# Fitting a nanobody to a ubiquitin-like domain

A surface that mixes oily side chains with charged ones poses an awkward chemical problem. A binder has to cover the hydrophobic parts without stripping water from charges and backbone groups that it cannot give a new partner. Our site, on a ubiquitin-like domain-containing protein from Bdelloidea, is such a surface, spanning strands, loops and helical segments.

The target sequence, which may be one domain of the protein, is: MVKVWVQCDKNTSEKIKIGPDSDIDDLKQKIFGKADKGKYQATYKGHVLRPSAKVPQDTTDETSIIFSKIGDGPTPGL

The starting binder is a 113-residue nanobody: QVQLQESGGGLVQAGGSLRLSCAASGNTDSLYSMGWYRQAPGKEREFVAAILLGIYTDYADSVKGRFTISRDNAKNTVYLQMNSLKPEDTAVYYCASIGDDYWGQGTQVTVSS

Predicted structure:
Amino acid sequence: MVKVWVQCDKNTSEKIKIGPDSDIDDLKQKIFGKADKGKYQATYKGHVLRPSAKVPQDTTDETSIIFSKIGDGPTPGL
Amino acid sequence: QVQLQESGGGLVQAGGSLRLSCAASGNTDSLYSMGWYRQAPGKEREFVAAILLGIYTDYADSVKGRFTISRDNAKNTVYLQMNSLKPEDTAVYYCASIGDDYWGQGTQVTVSS
């Protein structure tokens, strides 16, 4: 198990444990479930991560993988 | 390695309230997202509410404004506060871990008119 920092939109970062060979699809499934994982896009250091990309292992509480719901457009204020 | 146990179900008159609890035990440190589902006789199980990463809440349209999901991290317990209950809310309610596919045994909620 490895630890990765994640957040949804502008919420606080959370640390979660996931398998060491996990990709972004696995991470989405862990957080959102199989049915809803496709509704979210992952961004890290300003880049969209493809579902097949490996989960980055250099995340911190200040630099986390950010999930945003697809189709919601830019995040409103807070 | 995770056990989920629902409680708080029962018989209540329409317009009444119930609070369901879901206590998690075992290796619970990886349960980041939890949900409530329900199944009425002869129907498929349906989504009711979820709390994702301990903070994001989501609700089925049929329960928005009446039901509230919350979590007590210190007790490893998730709650479903059900207000303004209707006969259509009658079902077995299941607690589940999202992403890990652990399920409780269910608790019966019966709303009489």

Every structure and outcome here is computed, and none is measured. Numbering runs sequentially along each chain, without an antibody scheme.

At the start, all three binding loops reach the target. From CDR1, Y32 rests on target I16 and K30, and S33 hydrogen-bonds to the backbone of target I31. From CDR2, L52 lies against target F32, L53 against V6 and I31, I55 against N11, and Y56 against C8 and N11. From CDR3, I98 also covers target F32, and D100 pairs with target K30.

Each design mutates the working design, the best nanobody so far, and is compared with it. Mutations carry forward only when they improve on it.

Design 1. G99E ranks far lower. The binder's G99, in CDR3, grazes target Q29, K30 and G33, and with glutamate there the model cannot place the nanobody confidently. An acid near a lysine looks attractive, but glycine probably suits this spot because it takes little room and allows unusual backbone angles.

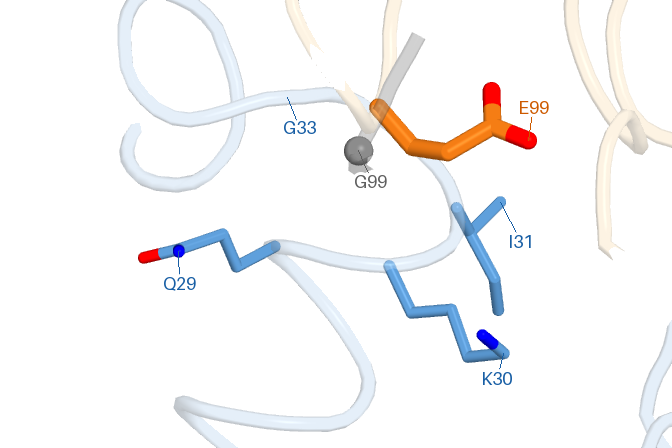
G99E near target Q29, K30, I31 and G33, with the old side chain in gray, the new one in orange and target residues in blue. Only one of the repeated predictions is pictured each time, with dashes for its possible hydrogen bonds; some don't hold up in repeat predictions, and the text doesn't count them.

Design 2. With D29L and L52V, the nanobody is predicted to bind worse. D29, in CDR1, only brushes target K17, while L52 covers target F32. The variant has no reliable pose. Losing a charge near the lysine could hurt, as could shortening the side chain that reaches the ring, and this pair cannot separate the two.

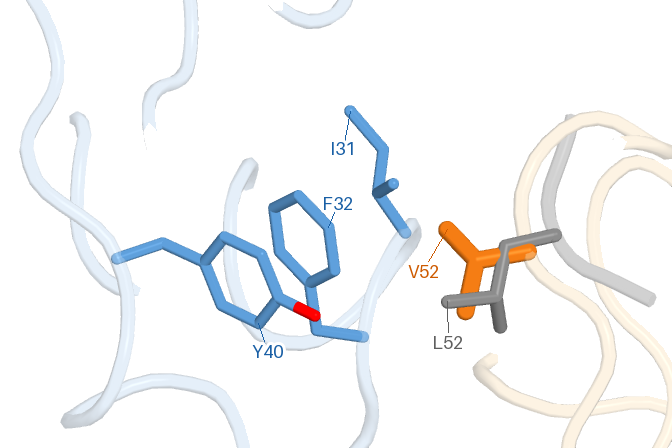
L52V beside target I31, F32 and Y40.

Design 3. S33G and I98N together make binding much less likely, by the model. One removes the hydroxyl that can bond to the backbone of target I31, and the other puts a polar amide where isoleucine covered target F32. No dependable arrangement emerges, and either loss could be responsible.

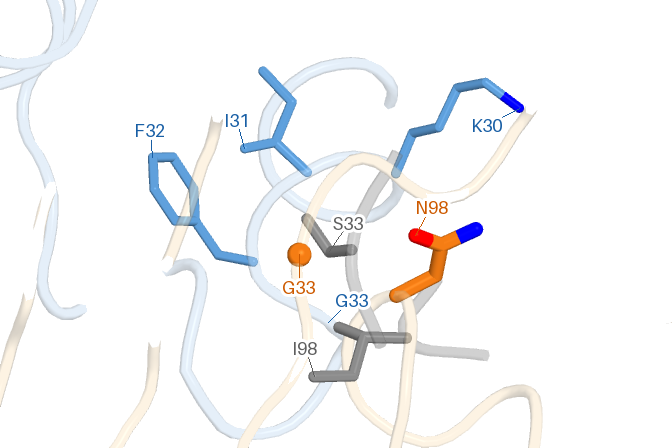
I98N and S33G with target K30, I31, F32 and G33.

Design 4. D29N ranks lower. Asparagine keeps roughly the shape of aspartate but drops its charge, and the pose becomes uncertain. Since the binder's D29 hardly touches target K17, a plausible explanation is electrostatic attraction, which can act without close contact.

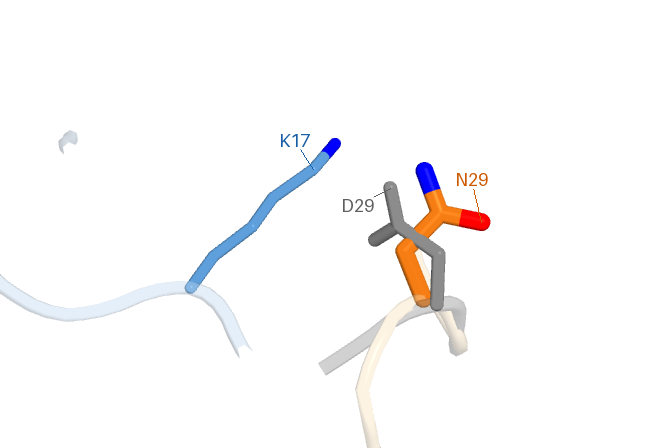
D29N near target K17, with the variant laid onto the earlier design's pose.

Design 5. The pair D29K and Y32L is predicted to bind worse. The first puts a positive charge near target K17. The second removes a tyrosine that lies on target I16 and K30 and hydrogen-bonds to the backbone of K17. The model settles on no clear complex, and both repulsion and the missing ring are reasonable suspects.

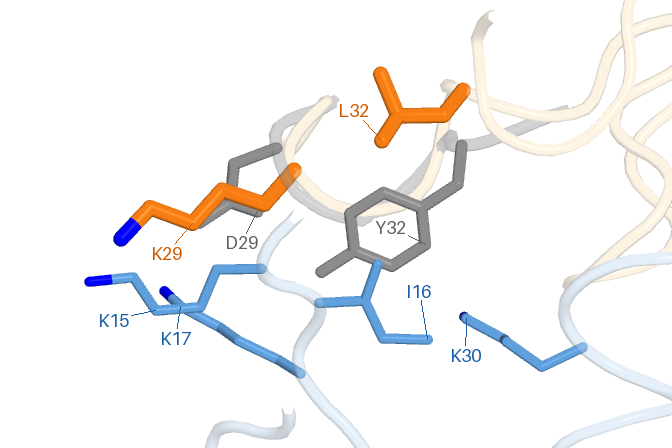
Y32L and D29K near target K15, I16, K17 and K30, with the variant laid onto the earlier design's pose.

Design 6. D29E leaves the ranking about where it was, so the working design keeps aspartate. The glutamate makes no lasting contact with the target, yet it is tolerated where neutral asparagine is not. This suggests that negative charge matters more at binder position 29 than exact reach.

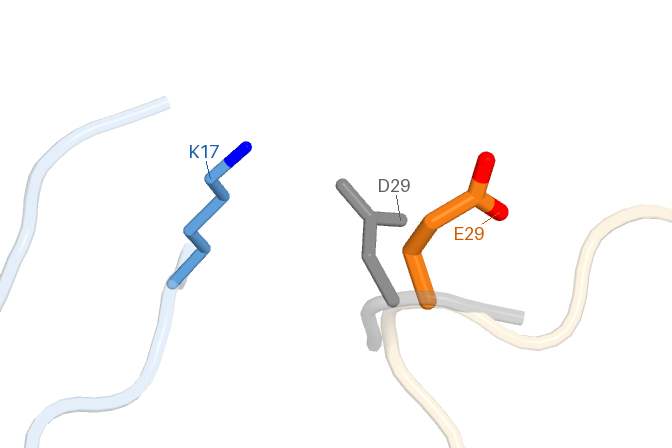
D29E near target K17.

Design 7. Y32H is less likely to bind, by the model, and yields no trustworthy pose. Histidine is still aromatic, but it is smaller and more polar than tyrosine. It probably cannot both cover target I16 and K30 and reach the backbone of K17.

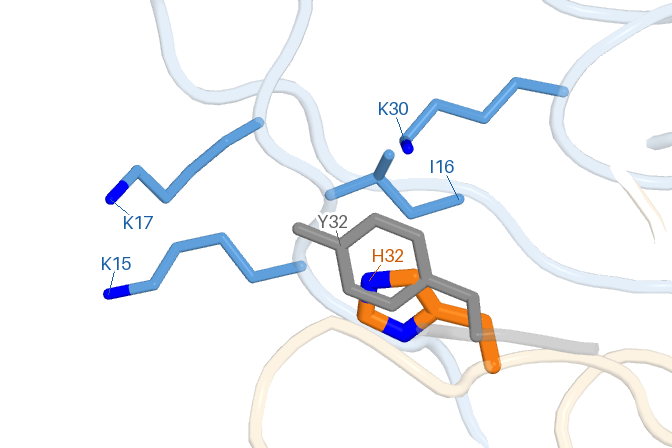
Y32H beside target K15, I16, K17 and K30.

Design 8. Combining Y32H with G99L ranks far lower, again without a well-defined complex. The drop exceeds that of Y32H alone, so the leucine appears to add a cost of its own. Both a charged and an oily replacement for the binder's G99 now accompany large losses, consistent with little room beside target Q29, K30 and G33.

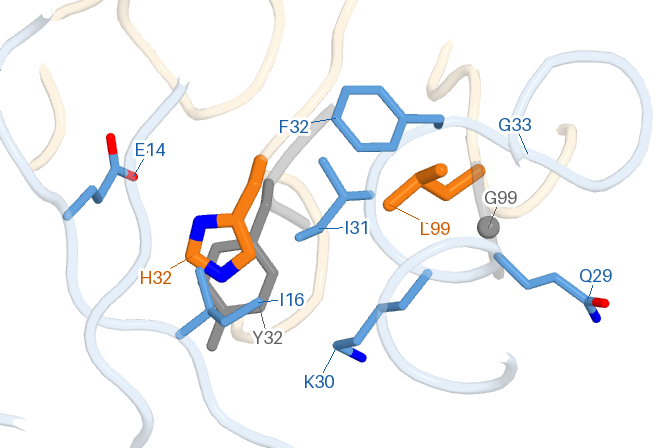
Y32H and G99L with target E14, I16, Q29, K30, I31, F32 and G33.

Design 9. L52Y is predicted to bind far better. Leucine at this CDR2 position touches only target F32, whereas tyrosine lies against both I31 and F32. The neighboring binder residue L53 also gains contact with target Q7. The broad ring seems to cover the hydrophobic patch more fully, and Y52 enters the working design.

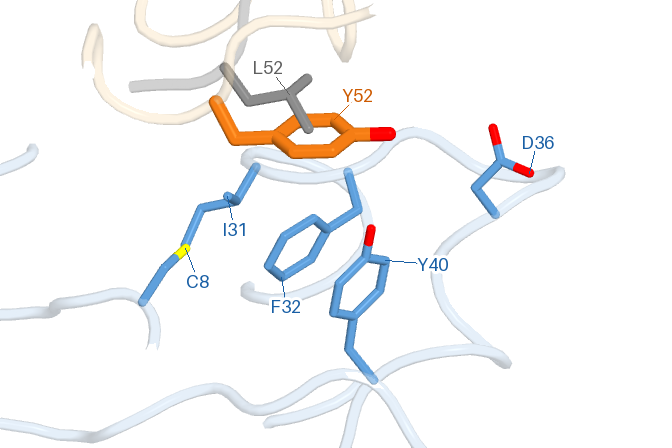
L52Y among target C8, I31, F32, D36 and Y40.

Design 10. Adding S30D and G54R ranks higher. In CDR1, a serine that by now only skims target K30 becomes an aspartate with a salt bridge to target K17. In CDR2, a glycine with no regular partner becomes an arginine that lies along target E14 and pairs with its charge. The binder's D58 also gains a hydrogen bond to target Y40. Both mutations complement local charges and both are kept, though their shares of the gain are unknown.

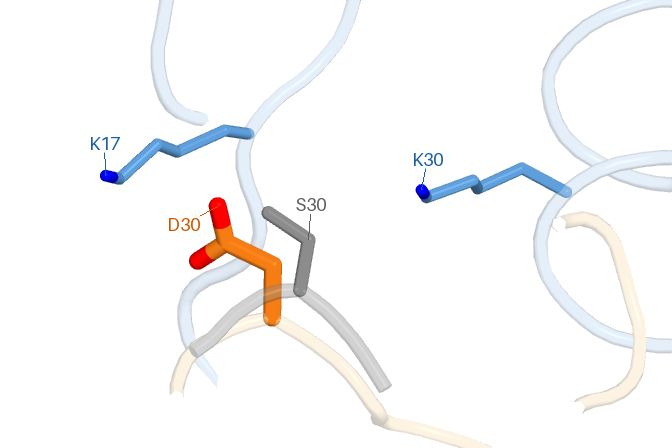
S30D near target K17 and K30.

Design 11. With D30I and Y52R, predicted binding is much worse. Isoleucine gives up the salt bridge to target K17 and merely grazes K30. Arginine still touches target F32, hydrogen-bonds to its backbone and pairs with target D36, but loses the contact with I31. The bond from binder D58 to target Y40 also disappears. The new polar contacts apparently fail to repay the combined losses.

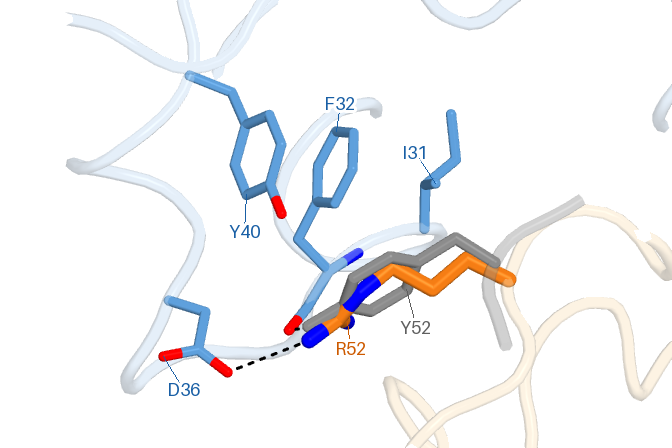
Y52R beside target I31, F32, D36 and Y40.

Design 12. T28I with Y32N ranks lower. Binder position 28 stays clear of the target either way. N32 still touches target I16 and finds a hydrogen bond to E14, but gives up the tyrosine's contacts with K30 and the K17 backbone. Binder D30 gains a backbone hydrogen bond to target K30. Losing the ring is the likelier cause, given Y32H, although T28I is not tested alone.

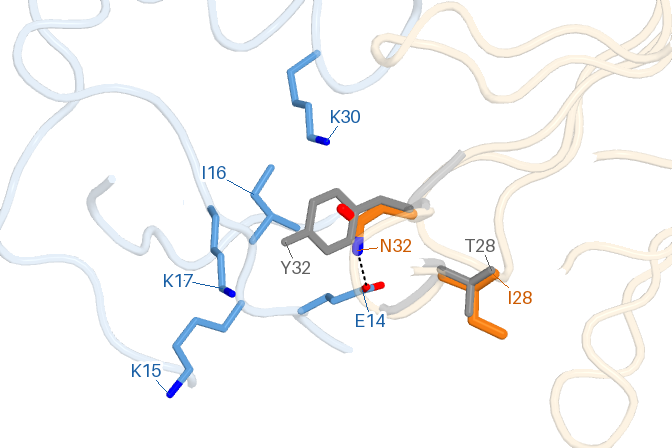
Y32N and T28I with target E14, K15, I16, K17 and K30.

Design 13. L31F and M34V make the nanobody more likely to bind, by the model, and both join the working design. Neither CDR1 position holds a contact with the target before or after, so direct contacts do not explain the gain. Their neighbors rearrange, perhaps because the loop sits differently. Binder D29 now pairs with target K17, D30 switches from K17 to K30, and Y52 reaches target Y40. Meanwhile, binder Y32 loses its bond to the K17 backbone and D100 loses its salt bridge to K30.

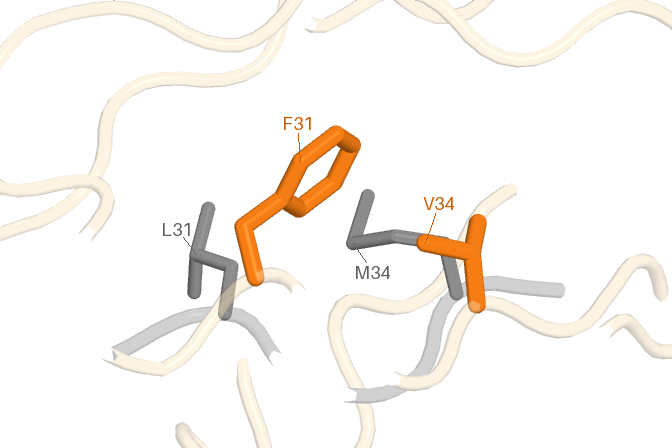
L31F and M34V, with no target residue close enough to be drawn.

Design 14. Y56F makes little difference to the ranking, and tyrosine stays. By this stage the binder's Y56 lies against target C8 and Y40, and phenylalanine keeps both contacts. The ring seems to do the work here, with little help from the hydroxyl.

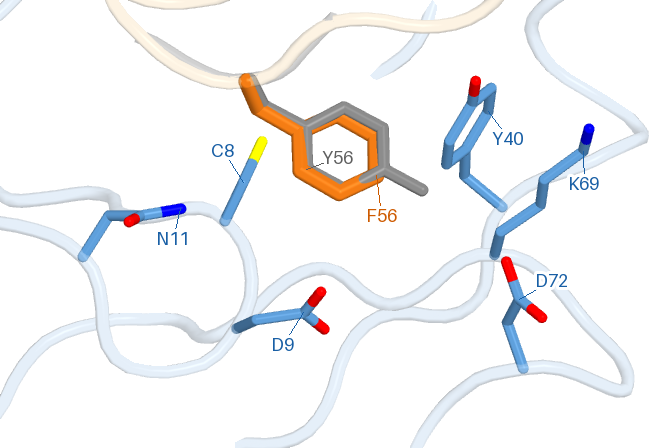
Y56F among target C8, D9, N11, Y40, K69 and D72.

Design 15. F31L together with I55G ranks far lower and leaves the pose unresolved. The first undoes one of the two recent CDR1 mutations. The second removes the side chain resting on target N11 and may loosen CDR2. Either loop could account for the fall.

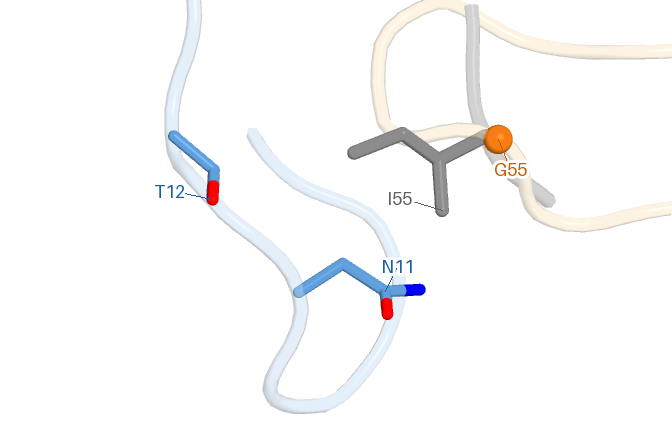
I55G near target N11 and T12, with the variant laid onto the earlier design's pose.

Design 16. S33G, this time alone, is predicted to bind far worse. The hydrogen bond to the backbone of target I31 vanishes. So do the salt bridge from binder D29 to target K17 and the contacts of binder Y52 and D58 with target Y40. This small serine appears to position much of the interface. Its loss may also explain design 3, which leaves the effect of I98N unknown.

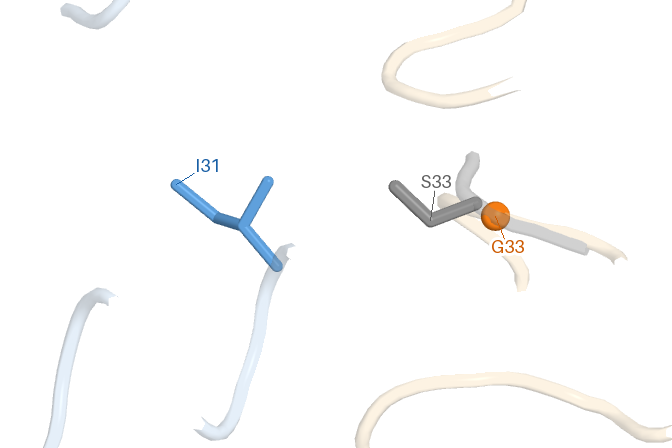
S33G beside target I31.

Design 17. Y52W plus Y56V is far less likely to bind, by the model. Tryptophan stays on target F32 and reaches D36, but meets Y40 through a hydrogen bond in place of the tyrosine's packing. Valine keeps target C8 and loses Y40, and binder D58 no longer rests against target K69. Poorer coverage of Y40 is a plausible cause, but neither mutation can be singled out.

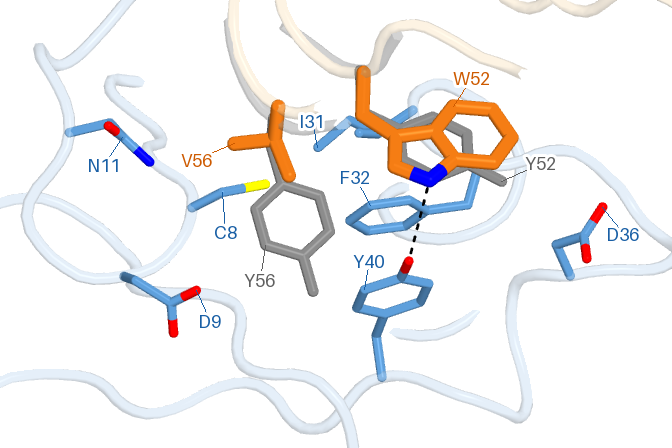
Y52W and Y56V among target C8, D9, N11, I31, F32, D36 and Y40.

The best nanobody overall is design 13, which carries S30D, L31F, M34V, L52Y and G54R. It ranks far higher than the start, and its modelled interface is confident.

Its sequence is: QVQLQESGGGLVQAGGSLRLSCAASGNTDDFYSVGWYRQAPGKEREFVAAIYLRIYTDYADSVKGRFTISRDNAKNTVYLQMNSLKPEDTAVYYCASIGDDYWGQGTQVTVSS

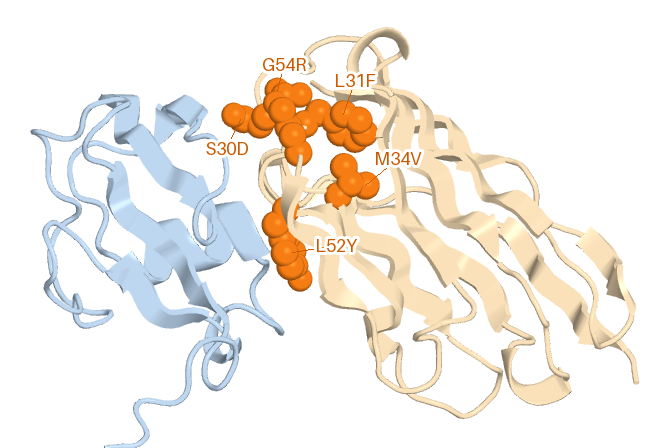
The final complex, with the target in pale blue, the binder in pale orange and the side chains that differ from the start as orange spheres.

For this target, the predictions favor a hydrophobic center with matched charges around it. Tyrosine at binder position 52 gives the clearest single gain and ends up covering target F32 and Y40. An aromatic ring at 56, tyrosine or phenylalanine, covers target C8 and Y40. The binder's L53 lies on target V6, Q7, C8 and I31, I55 on N11, I98 on F32, and framework F47 on D36, though none is tested individually.

Around that center, the model favors acids at binder positions 29 and 30, facing target K17 and K30, and arginine at 54, facing target E14. The evidence for 30 and 54 comes from paired mutations, as does that for F31 and V34, which seem to act indirectly. Binder D58 adds a hydrogen bond to target Y40 and a salt bridge to K69.

The predictions also favor keeping the binder's Y32 against target I16, its S33 bonded to the backbone of target I31, and its G99, whose backbone bonds to target K30. They argue against removing the charge at binder position 29, shrinking the ring at 32, deleting the side chain at 33 or adding bulk at 99.